Redesigning a minibinder against ecotin

A loop tryptophan stands out at this site on ecotin from Campylobacterota, with two helices of a 91-residue minibinder modelled against it.

The target sequence: MIKRMLFGLALALSTISLHAADVSKEKYGMFPQPEEGYVRYIVDVPKTENDYDHKVELLIGKTMLVDCNHHSFSGKVERIPLEGWGYTYYKVSDIKSGPTTMMACRGPKKEAFISVHLPREMQLMRYNSRLGTVVYVPEGFEVRYRIWHAEKEIQKAVKR

The starting binder: GELEAYYAMVKQAAKLGFYAIMNDFEEDFRERYGKEADPSPELKELERKFEEKLKEMRRRFDEMVAKGYSKEEIKRRLKRFAQEVLRELRQ

Predicted starting complex, target first:
């Protein structure tokens, strides 16, 4: 009986040591582990000739079977600094059904990606190839993104 | 060992903090001088300063180990130095 208890303690100590070592080697390892019921997404984008000419459209949501109406989620979005290191991450919580239309729908439901309403600063973000965007969302939700870029040609407005 | 892993973690955290500084500098530079302005000379100088500080951080780490500082003292001083570097470079 006593030997089994000591064996259990040794295993716990070994597990703690392995966790500390693993975190130190990842690019984003200093960011917190996700809370229970949450997952972490990282939006890393490749280097460009000029990151300033690009934007990142961020989408957070889940794929669901829905009718022909517009569907949405609402949620709480927090921008959280890592104190003393000068960078931030985002946490999305309290996700609920958001505004919907109320049309009479005919036909079967279809799969659609239903988005969480995001603050304006997250809808179209600065393109940053050096430091990705770190987002924590509830399990079952995912983060998607799309890259926008400016056309090279600058157009002249018409004087009228 | 444990100290080397901690050093690697602090170095990585400092690097990401420095990337944040570079990105903020680029944004502010273009806001001030126009979207066509090229901040490359200024960014190169920031990179040089940061690389000097990383070399200093390694040197201080090695000295503390050689002098027999406790693990907890080394960790605390290393973290403090790294965060002070980032604060200094933001000014």
């Amino acid at each position: 009986m006593i030997k089994r208890m000591l064996f259990g303690l040794a295993l716990a100590l070994s597990t703690i040591s392995l966790h500390a070592a693993d975190v130190s080697k990842e690019k984003y390892g200093m960011f917190p582990q996700p809370e229970e019921g949450y997952v972490r997404y990282i939006v890393d984008v490749p280097k460009t000739e000029n990151d300033y000419d690009h934007k990142v459209e961020l989408l957070i949501g889940k794929t669901m079977l829905v009718d022909c109406n517009h569907h949405s989620f609402s949620g709480k979005v927090e921008r959280i600094p890592l104190e003393g290191w000068g960078y931030t991450y985002y946490k999305v919580s309290d996700i609920k059904s958001g505004p919907t239309t109320m049309m009479a729908c005919r036909g079967p439901k279809k799969e659609a990606f239903i988005s969480v309403h995001l603050p304006r600063e997250m809808q179209l973000m600065r393109y940053n190839s050096r430091l990705g965007t770190v987002v924590y969302v509830p399990e079952g939700f995912e983060v998607r993104y799309r890259i926008w870029h400016a056309e090279k040609e600058i157009q002249k407005a018409v004087k009228r | 060992g444990e100290l080397e892993a901690y050093y690697a973690m602090v170095k990585q955290a400092a690097k990401l903090g420095f990337y944040a500084i570079m990105n903020d500098f680029e944004e502010d530079f273009r806001e001030r001088y126009g979207k066509e302005a090229d901040p490359s000379p200024e960014l190169k100088e920031l990179e040089r300063k940061f690389e000097e500080k990383l070399k200093e951080m390694r040197r201080r780490f090695d000295e503390m180990v050689a002098k027999g500082y406790s693990k907890e003292e080394i960790k605390r001083r290393l973290k403090r130095f790294a965060q002070e570097v980032l604060r200094e470079l933001r000014q």

That tryptophan is ecotin's Trp85, and it meets the binder's first and third helices. The first helix also runs past a largely hydrophobic patch formed by the target's Tyr28, Met30, Tyr87 and Leu131, then reaches its Arg126, Arg130 and Tyr52.

All structures and binding outcomes here are computational estimates, and none has been measured. Each candidate makes one replacement in the binder and is compared with the parent sequence, meaning the best design up to that point.

1. Ala5Asp, near the start of the first helix, has a neutral influence on predicted binding. The alanine only grazes ecotin's Ser24, and the aspartate only grazes its Lys25. An acid near a lysine might look promising, but no salt bridge appears, and the position seems too peripheral to matter much. The parent sequence stays.

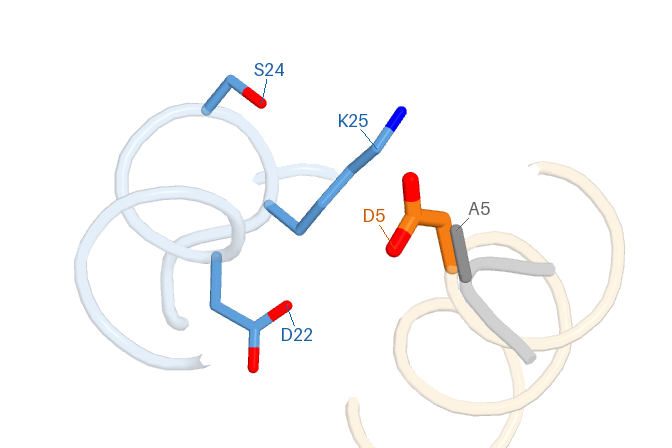
Ala5Asp beside ecotin's Asp22, Ser24 and Lys25, with the old side chain in gray, the new one in orange and target residues in blue. In every panel, a dashed line is a polar contact in that particular model; the text counts only contacts that most of the models share.

2. What Gln83Val does, in the model, is reduce binding. Both side chains lie against the target's Gly84 and Trp85 from the third helix, and the candidate even adds contacts to Trp85 through the binder's Lys79 and Arg90. The contacts therefore don't explain the loss, though valine's branched side chain is generally less comfortable in a helix. Gln83 remains.

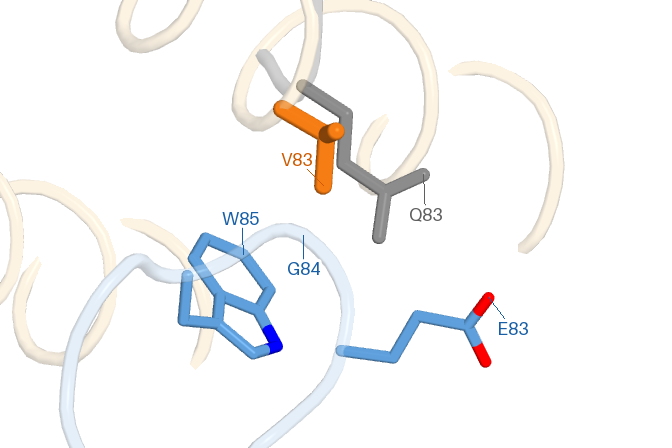
Gln83Val with the target's Glu83, Gly84 and Trp85.

3. Assuming the binder acquires Ala13Leu, the complex is expected to be less stable. From the first helix, alanine nestles against ecotin's Met30 and Trp85 while its backbone hydrogen-bonds to ecotin's Tyr87. Leucine keeps the hydrophobic contacts but loses that bond, and the binder's Gln12 and Leu16 lose touch with the target's Lys27 and Tyr28, respectively. The extra bulk probably props the helix away from the surface, and the replacement is dropped.

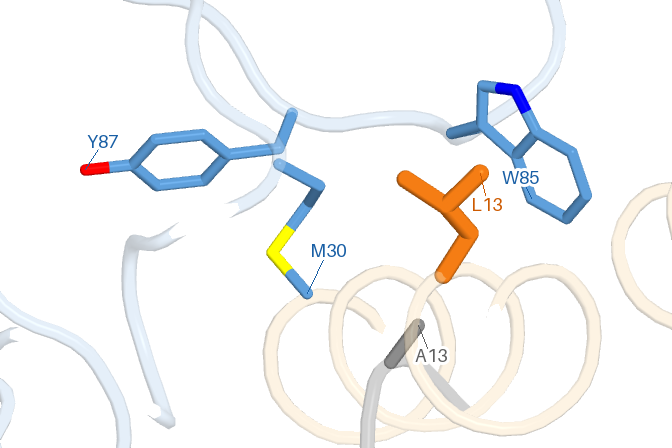
Ala13Leu among the target's Met30, Trp85 and Tyr87.

4. In simulations of the complex, the Arg90Glu candidate is predicted to bind less favorably than the parent sequence. Arginine, at the end of the third helix, brushes ecotin's Gly86, whereas glutamate finds no lasting partner. The backbone bond from the binder's Ala13 to the target's Tyr87 also disappears, so the charge reversal may unsettle the fit nearby. Arg90 is retained.

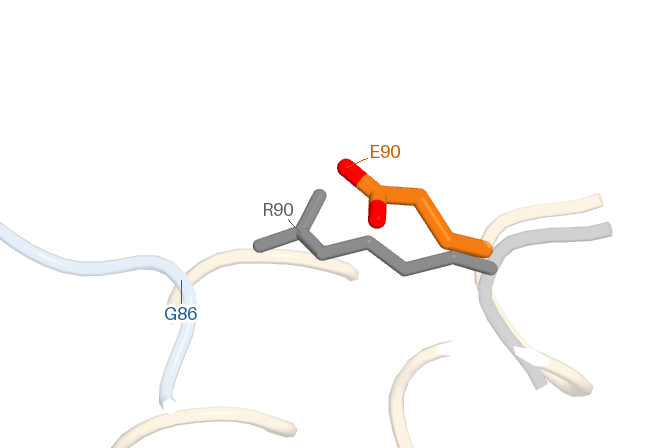
Arg90Glu near the target's Gly86.

5. If Glu27Leu is engineered into the first helix, ecotin is predicted to find the binder a looser partner. Glutamate rests against the target's Arg126 and forms a salt bridge with it. Leucine still touches the arginine but cannot pair with its charge, which is the likely cost. The glutamate stays.

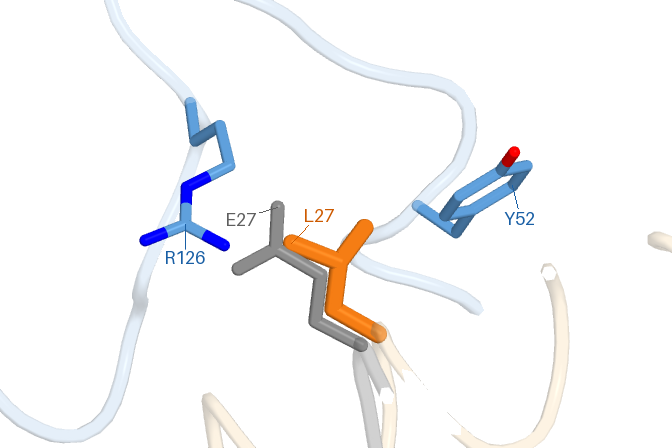
Glu27Leu with the target's Tyr52 and Arg126.

6. The computed affinity of the Leu16Phe candidate, set against the parent sequence, comes out ahead. Leucine sits midway along the first helix, among ecotin's Lys27, Tyr28, Met30, Tyr87 and Leu131. Phenylalanine keeps all these neighbors and also reaches the target's Phe31. Its ring seems to fill this aromatic-rich pocket more completely, outweighing some lost packing between the binder's Asn23 and ecotin's Asn128. This candidate becomes the parent sequence.

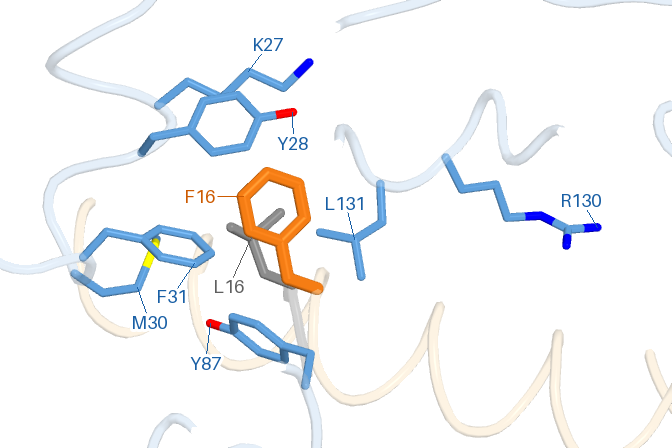
Leu16Phe amid the target's Lys27, Tyr28, Met30, Phe31, Tyr87, Arg130 and Leu131.

7. Ala14Phe, in the first helix, favors binding in the prediction. Alanine makes only glancing contact with ecotin's Trp85, and so does phenylalanine, leaving the gain unexplained by the interface contacts. A larger hydrophobic side chain might help brace the binder's own helices, but that is conjecture. Phe14 joins Phe16 in the parent sequence.

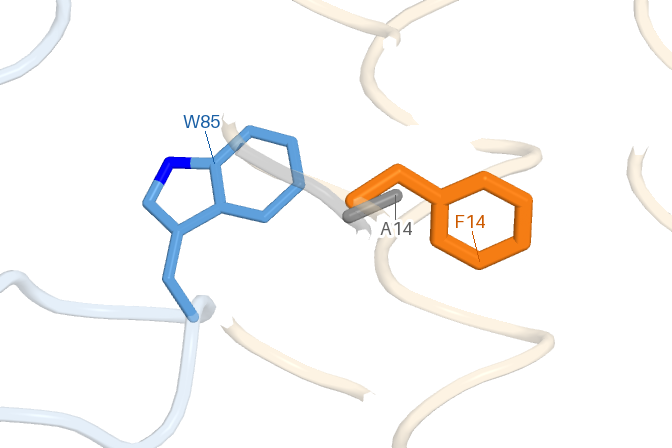
Ala14Phe next to the target's Trp85.

8. The modelled effect of Glu27Pro is to reduce binding. Proline touches ecotin's Arg126 but gives up the salt bridge, as leucine did, and it tends to distort helices. The binder's Met9 gains contact with the target's Gly29, and its Asn23 gains a hydrogen bond to Arg126, but its Gln12 and Phe16 both slip off ecotin's Met30. The shared loss of charge suggests that this position needs its acid, and Glu27 is kept.

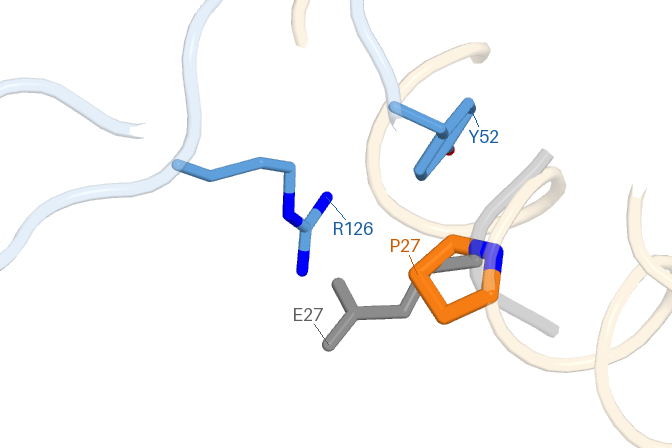
Glu27Pro with the target's Tyr52 and Arg126.

9. With Ala13Leu introduced again, now alongside both phenylalanines, the predicted complex is far less stable. Leucine still meets ecotin's Met30 and Trp85, and again the backbone bond to its Tyr87 is missing. The binder's Met9 also leaves Met30, while its Asn23 regains contact with the target's Asn128. The current parent sequence appears even less able to make room here, so it keeps alanine.

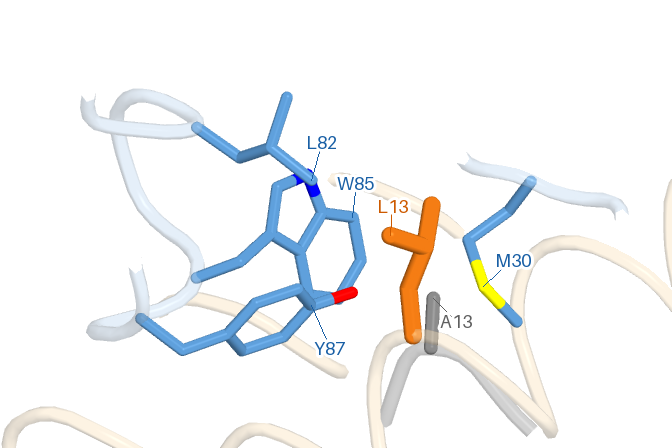
Ala13Leu with the target's Met30, Leu82, Trp85 and Tyr87.

10. The Phe16Trp candidate is computed to bind far less favorably than the parent sequence. Tryptophan retains most of phenylalanine's neighbors and extends to ecotin's Gly132 and Val134, but it loses the target's Met30. The binder's Ala13 also loses its backbone bond to ecotin's Tyr87. The double ring is probably too large to fit without shifting the helix, and Phe16 stays.

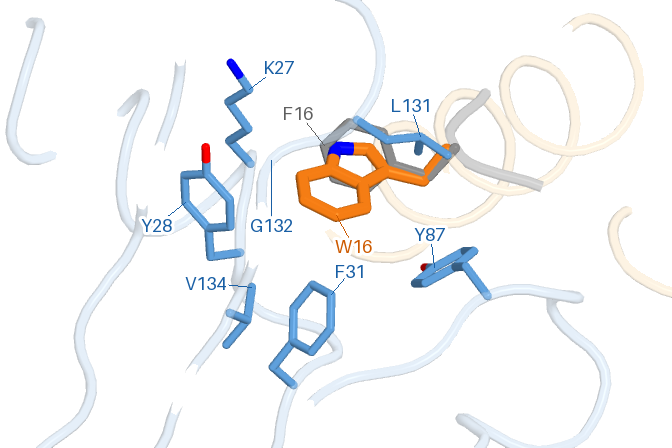
Phe16Trp amid the target's Lys27, Tyr28, Phe31, Tyr87, Leu131, Gly132 and Val134.

11. If Arg30Tyr is built into the far end of the first helix, the target is expected to find an essentially unchanged partner. Arginine and tyrosine both lean against ecotin's Tyr52. Each offers a flat group that can lie beside an aromatic ring, which may be why they serve equally well. The parent sequence keeps arginine.

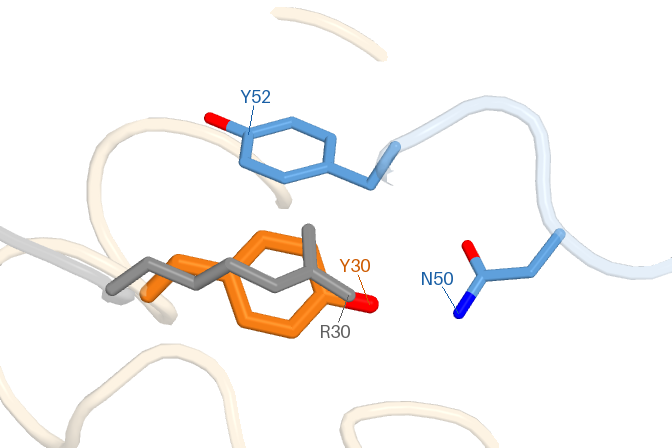
Arg30Tyr near the target's Asn50 and Tyr52.

12. The predicted affinity of the Ala13Met candidate falls behind that of the parent sequence. Methionine is more flexible than leucine, yet the pattern repeats: contact with ecotin's Met30 and Trp85 survives, and the backbone bond to its Tyr87 does not. The binder's Met9 again loses the target's Met30. Size looks like the common problem, and Ala13 remains.

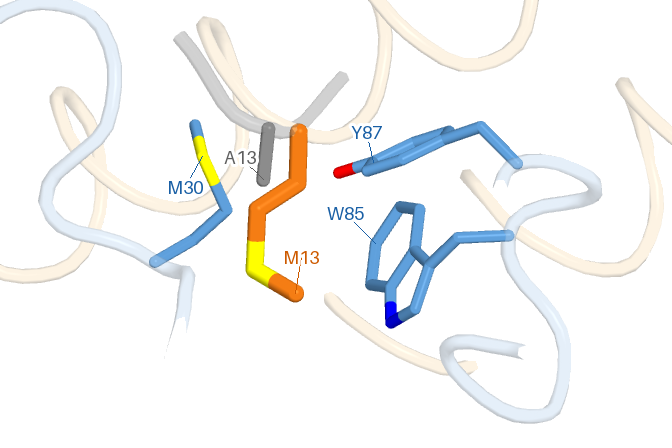
Ala13Met among the target's Met30, Trp85 and Tyr87.

13. Ala20Asp, a turn along the helix from Phe16, disfavors modelled binding. Alanine skims ecotin's Gly86 and Tyr87, while aspartate presses against its Tyr87 and Leu131, where shielding a charge from water is probably costly. The binder's Asn23 and Arg90 pick up contacts, but Asn23 loses a backbone bond to the target's Arg126, and the binder's Met22 parts from the target's Arg130. The replacement is set aside.

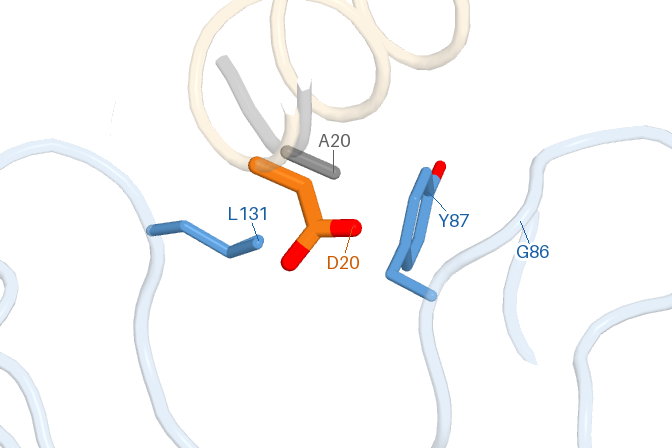
Ala20Asp beside the target's Gly86, Tyr87 and Leu131.

14. What the reversion Phe16Leu does, by computation, is weaken binding. Leucine holds on to ecotin's Lys27, Tyr28, Tyr87 and Leu131 but misses its Met30 and Phe31, and the binder's Gln12 loses Met30 too. With leucine apparently too small and tryptophan too large, phenylalanine looks the closest match to the pocket and is retained.

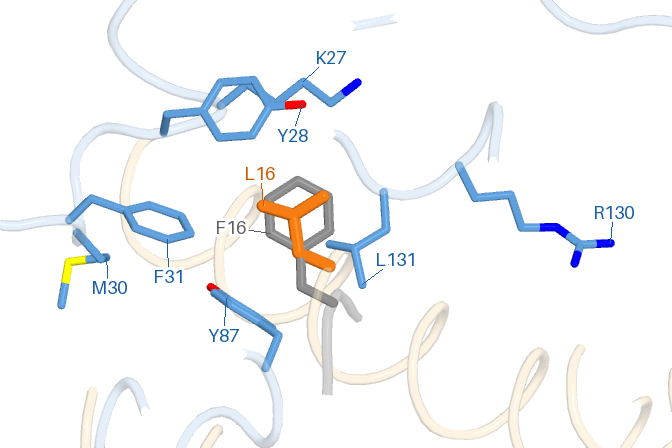
Phe16Leu amid the target's Lys27, Tyr28, Met30, Phe31, Tyr87, Arg130 and Leu131.

15. Assuming the first helix acquires Asn23Ala, the complex is predicted to be more stable. Asparagine hydrogen-bonds to ecotin's Asn128 and Arg130, and meets its Arg126 through both packing and a backbone bond. Alanine keeps only the packing against Arg126, but a new salt bridge joins Glu47, on the binder's second helix, to the target's Arg130. The smaller side chain may free that arginine for a charged partner, and alanine also suits helices better. Ala23 enters the parent sequence.

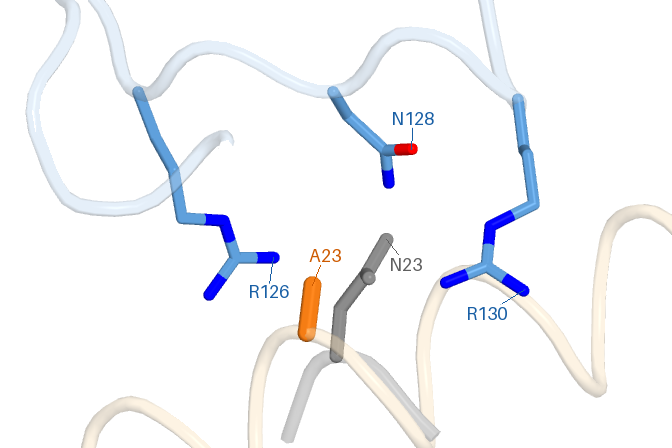
Asn23Ala with the target's Arg126, Asn128 and Arg130.

16. In simulations, the Phe14Pro candidate is predicted to bind less favorably than the parent sequence. Proline makes fuller contact with ecotin's Trp85 than phenylalanine does, but the binder's Met9 comes away from the target's Met30. Lacking a backbone amide hydrogen, proline may bend the helix right next to the closely fitted Ala13. Phe14 stays.

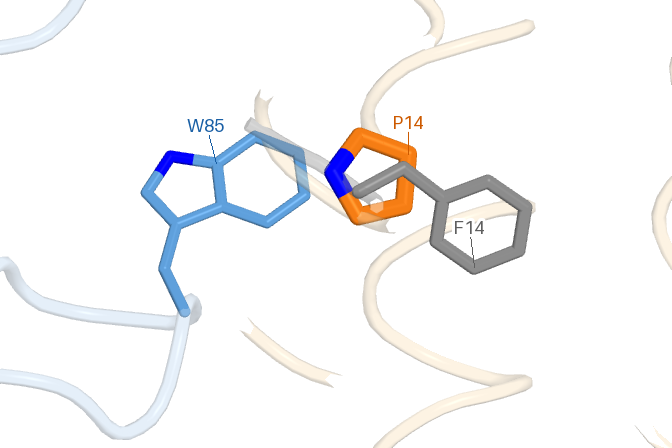
Phe14Pro next to the target's Trp85.

17. With Glu26Asp engineered into the first helix, ecotin should find the binder much the same partner, according to the model. In the current parent sequence, glutamate lies against the target's Tyr52, which the shorter aspartate only just reaches. The charge is preserved, and the reduced contact appears to matter little. Glu26 is kept.

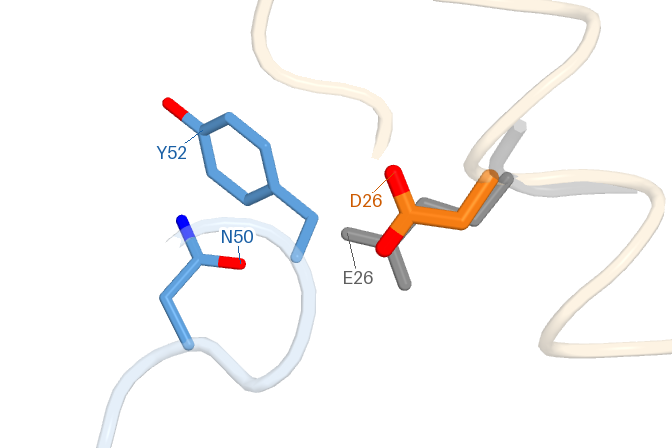
Glu26Asp near the target's Asn50 and Tyr52.

18. The computed affinity of the Phe14Leu candidate comes out about even with the parent sequence. Like phenylalanine, leucine only brushes ecotin's Trp85. Since both do well where alanine and proline do worse, the position seems to prefer a sizeable, helix-compatible hydrophobic residue, aromatic or not. The parent sequence is unchanged.

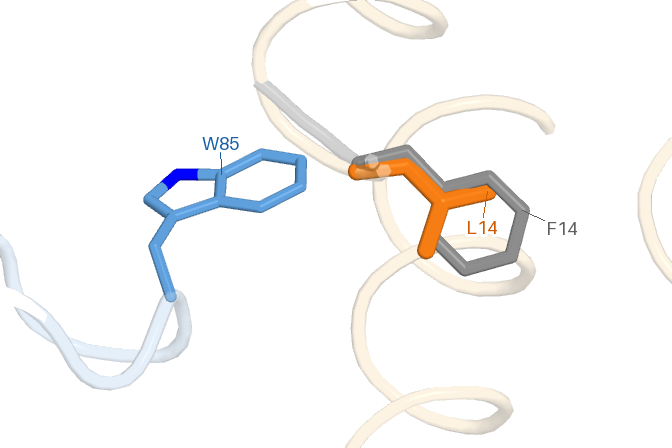
Phe14Leu next to the target's Trp85.

The best design overall is candidate 15, which combines Leu16Phe, Ala14Phe and Asn23Ala. It is predicted to bind far better than the starting binder, and its interface is modelled with confidence.

The final sequence: GELEAYYAMVKQAFKFGFYAIMADFEEDFRERYGKEADPSPELKELERKFEEKLKEMRRRFDEMVAKGYSKEEIKRRLKRFAQEVLRELRQ

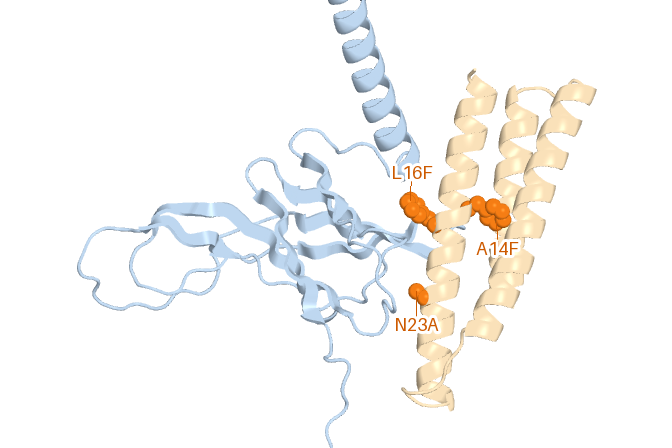
The whole final complex, with ecotin in pale blue, the binder in pale orange and the side chains that differ from the start as orange spheres.

Against this target, the predictions favor a closely seated first helix. It needs phenylalanine at binder position 16 to fill the pocket around ecotin's Tyr28, Met30, Phe31, Tyr87 and Leu131, and a small alanine at 13, where the backbone bonds to Tyr87. Phenylalanine or leucine suits position 14 despite little direct contact. On the third helix, the binder's Ala82, Gln83 and Leu86 cover the target's Trp85, and its Arg90 hydrogen-bonds to the backbone of ecotin's Gly86.

Around the target's arginines, the predictions favor acids, with alanine at binder position 23. In the final model, the binder's Asp24 and Glu27 pair with Arg126, and its Glu47 pairs with Arg130. Binder positions 5, 26 and 30 tolerate the replacements tried. The changes to avoid are extra bulk at 13, tryptophan or leucine at 16, aspartate at 20, loss of the acid at 27, valine at 83, glutamate at 90 and proline within the first helix.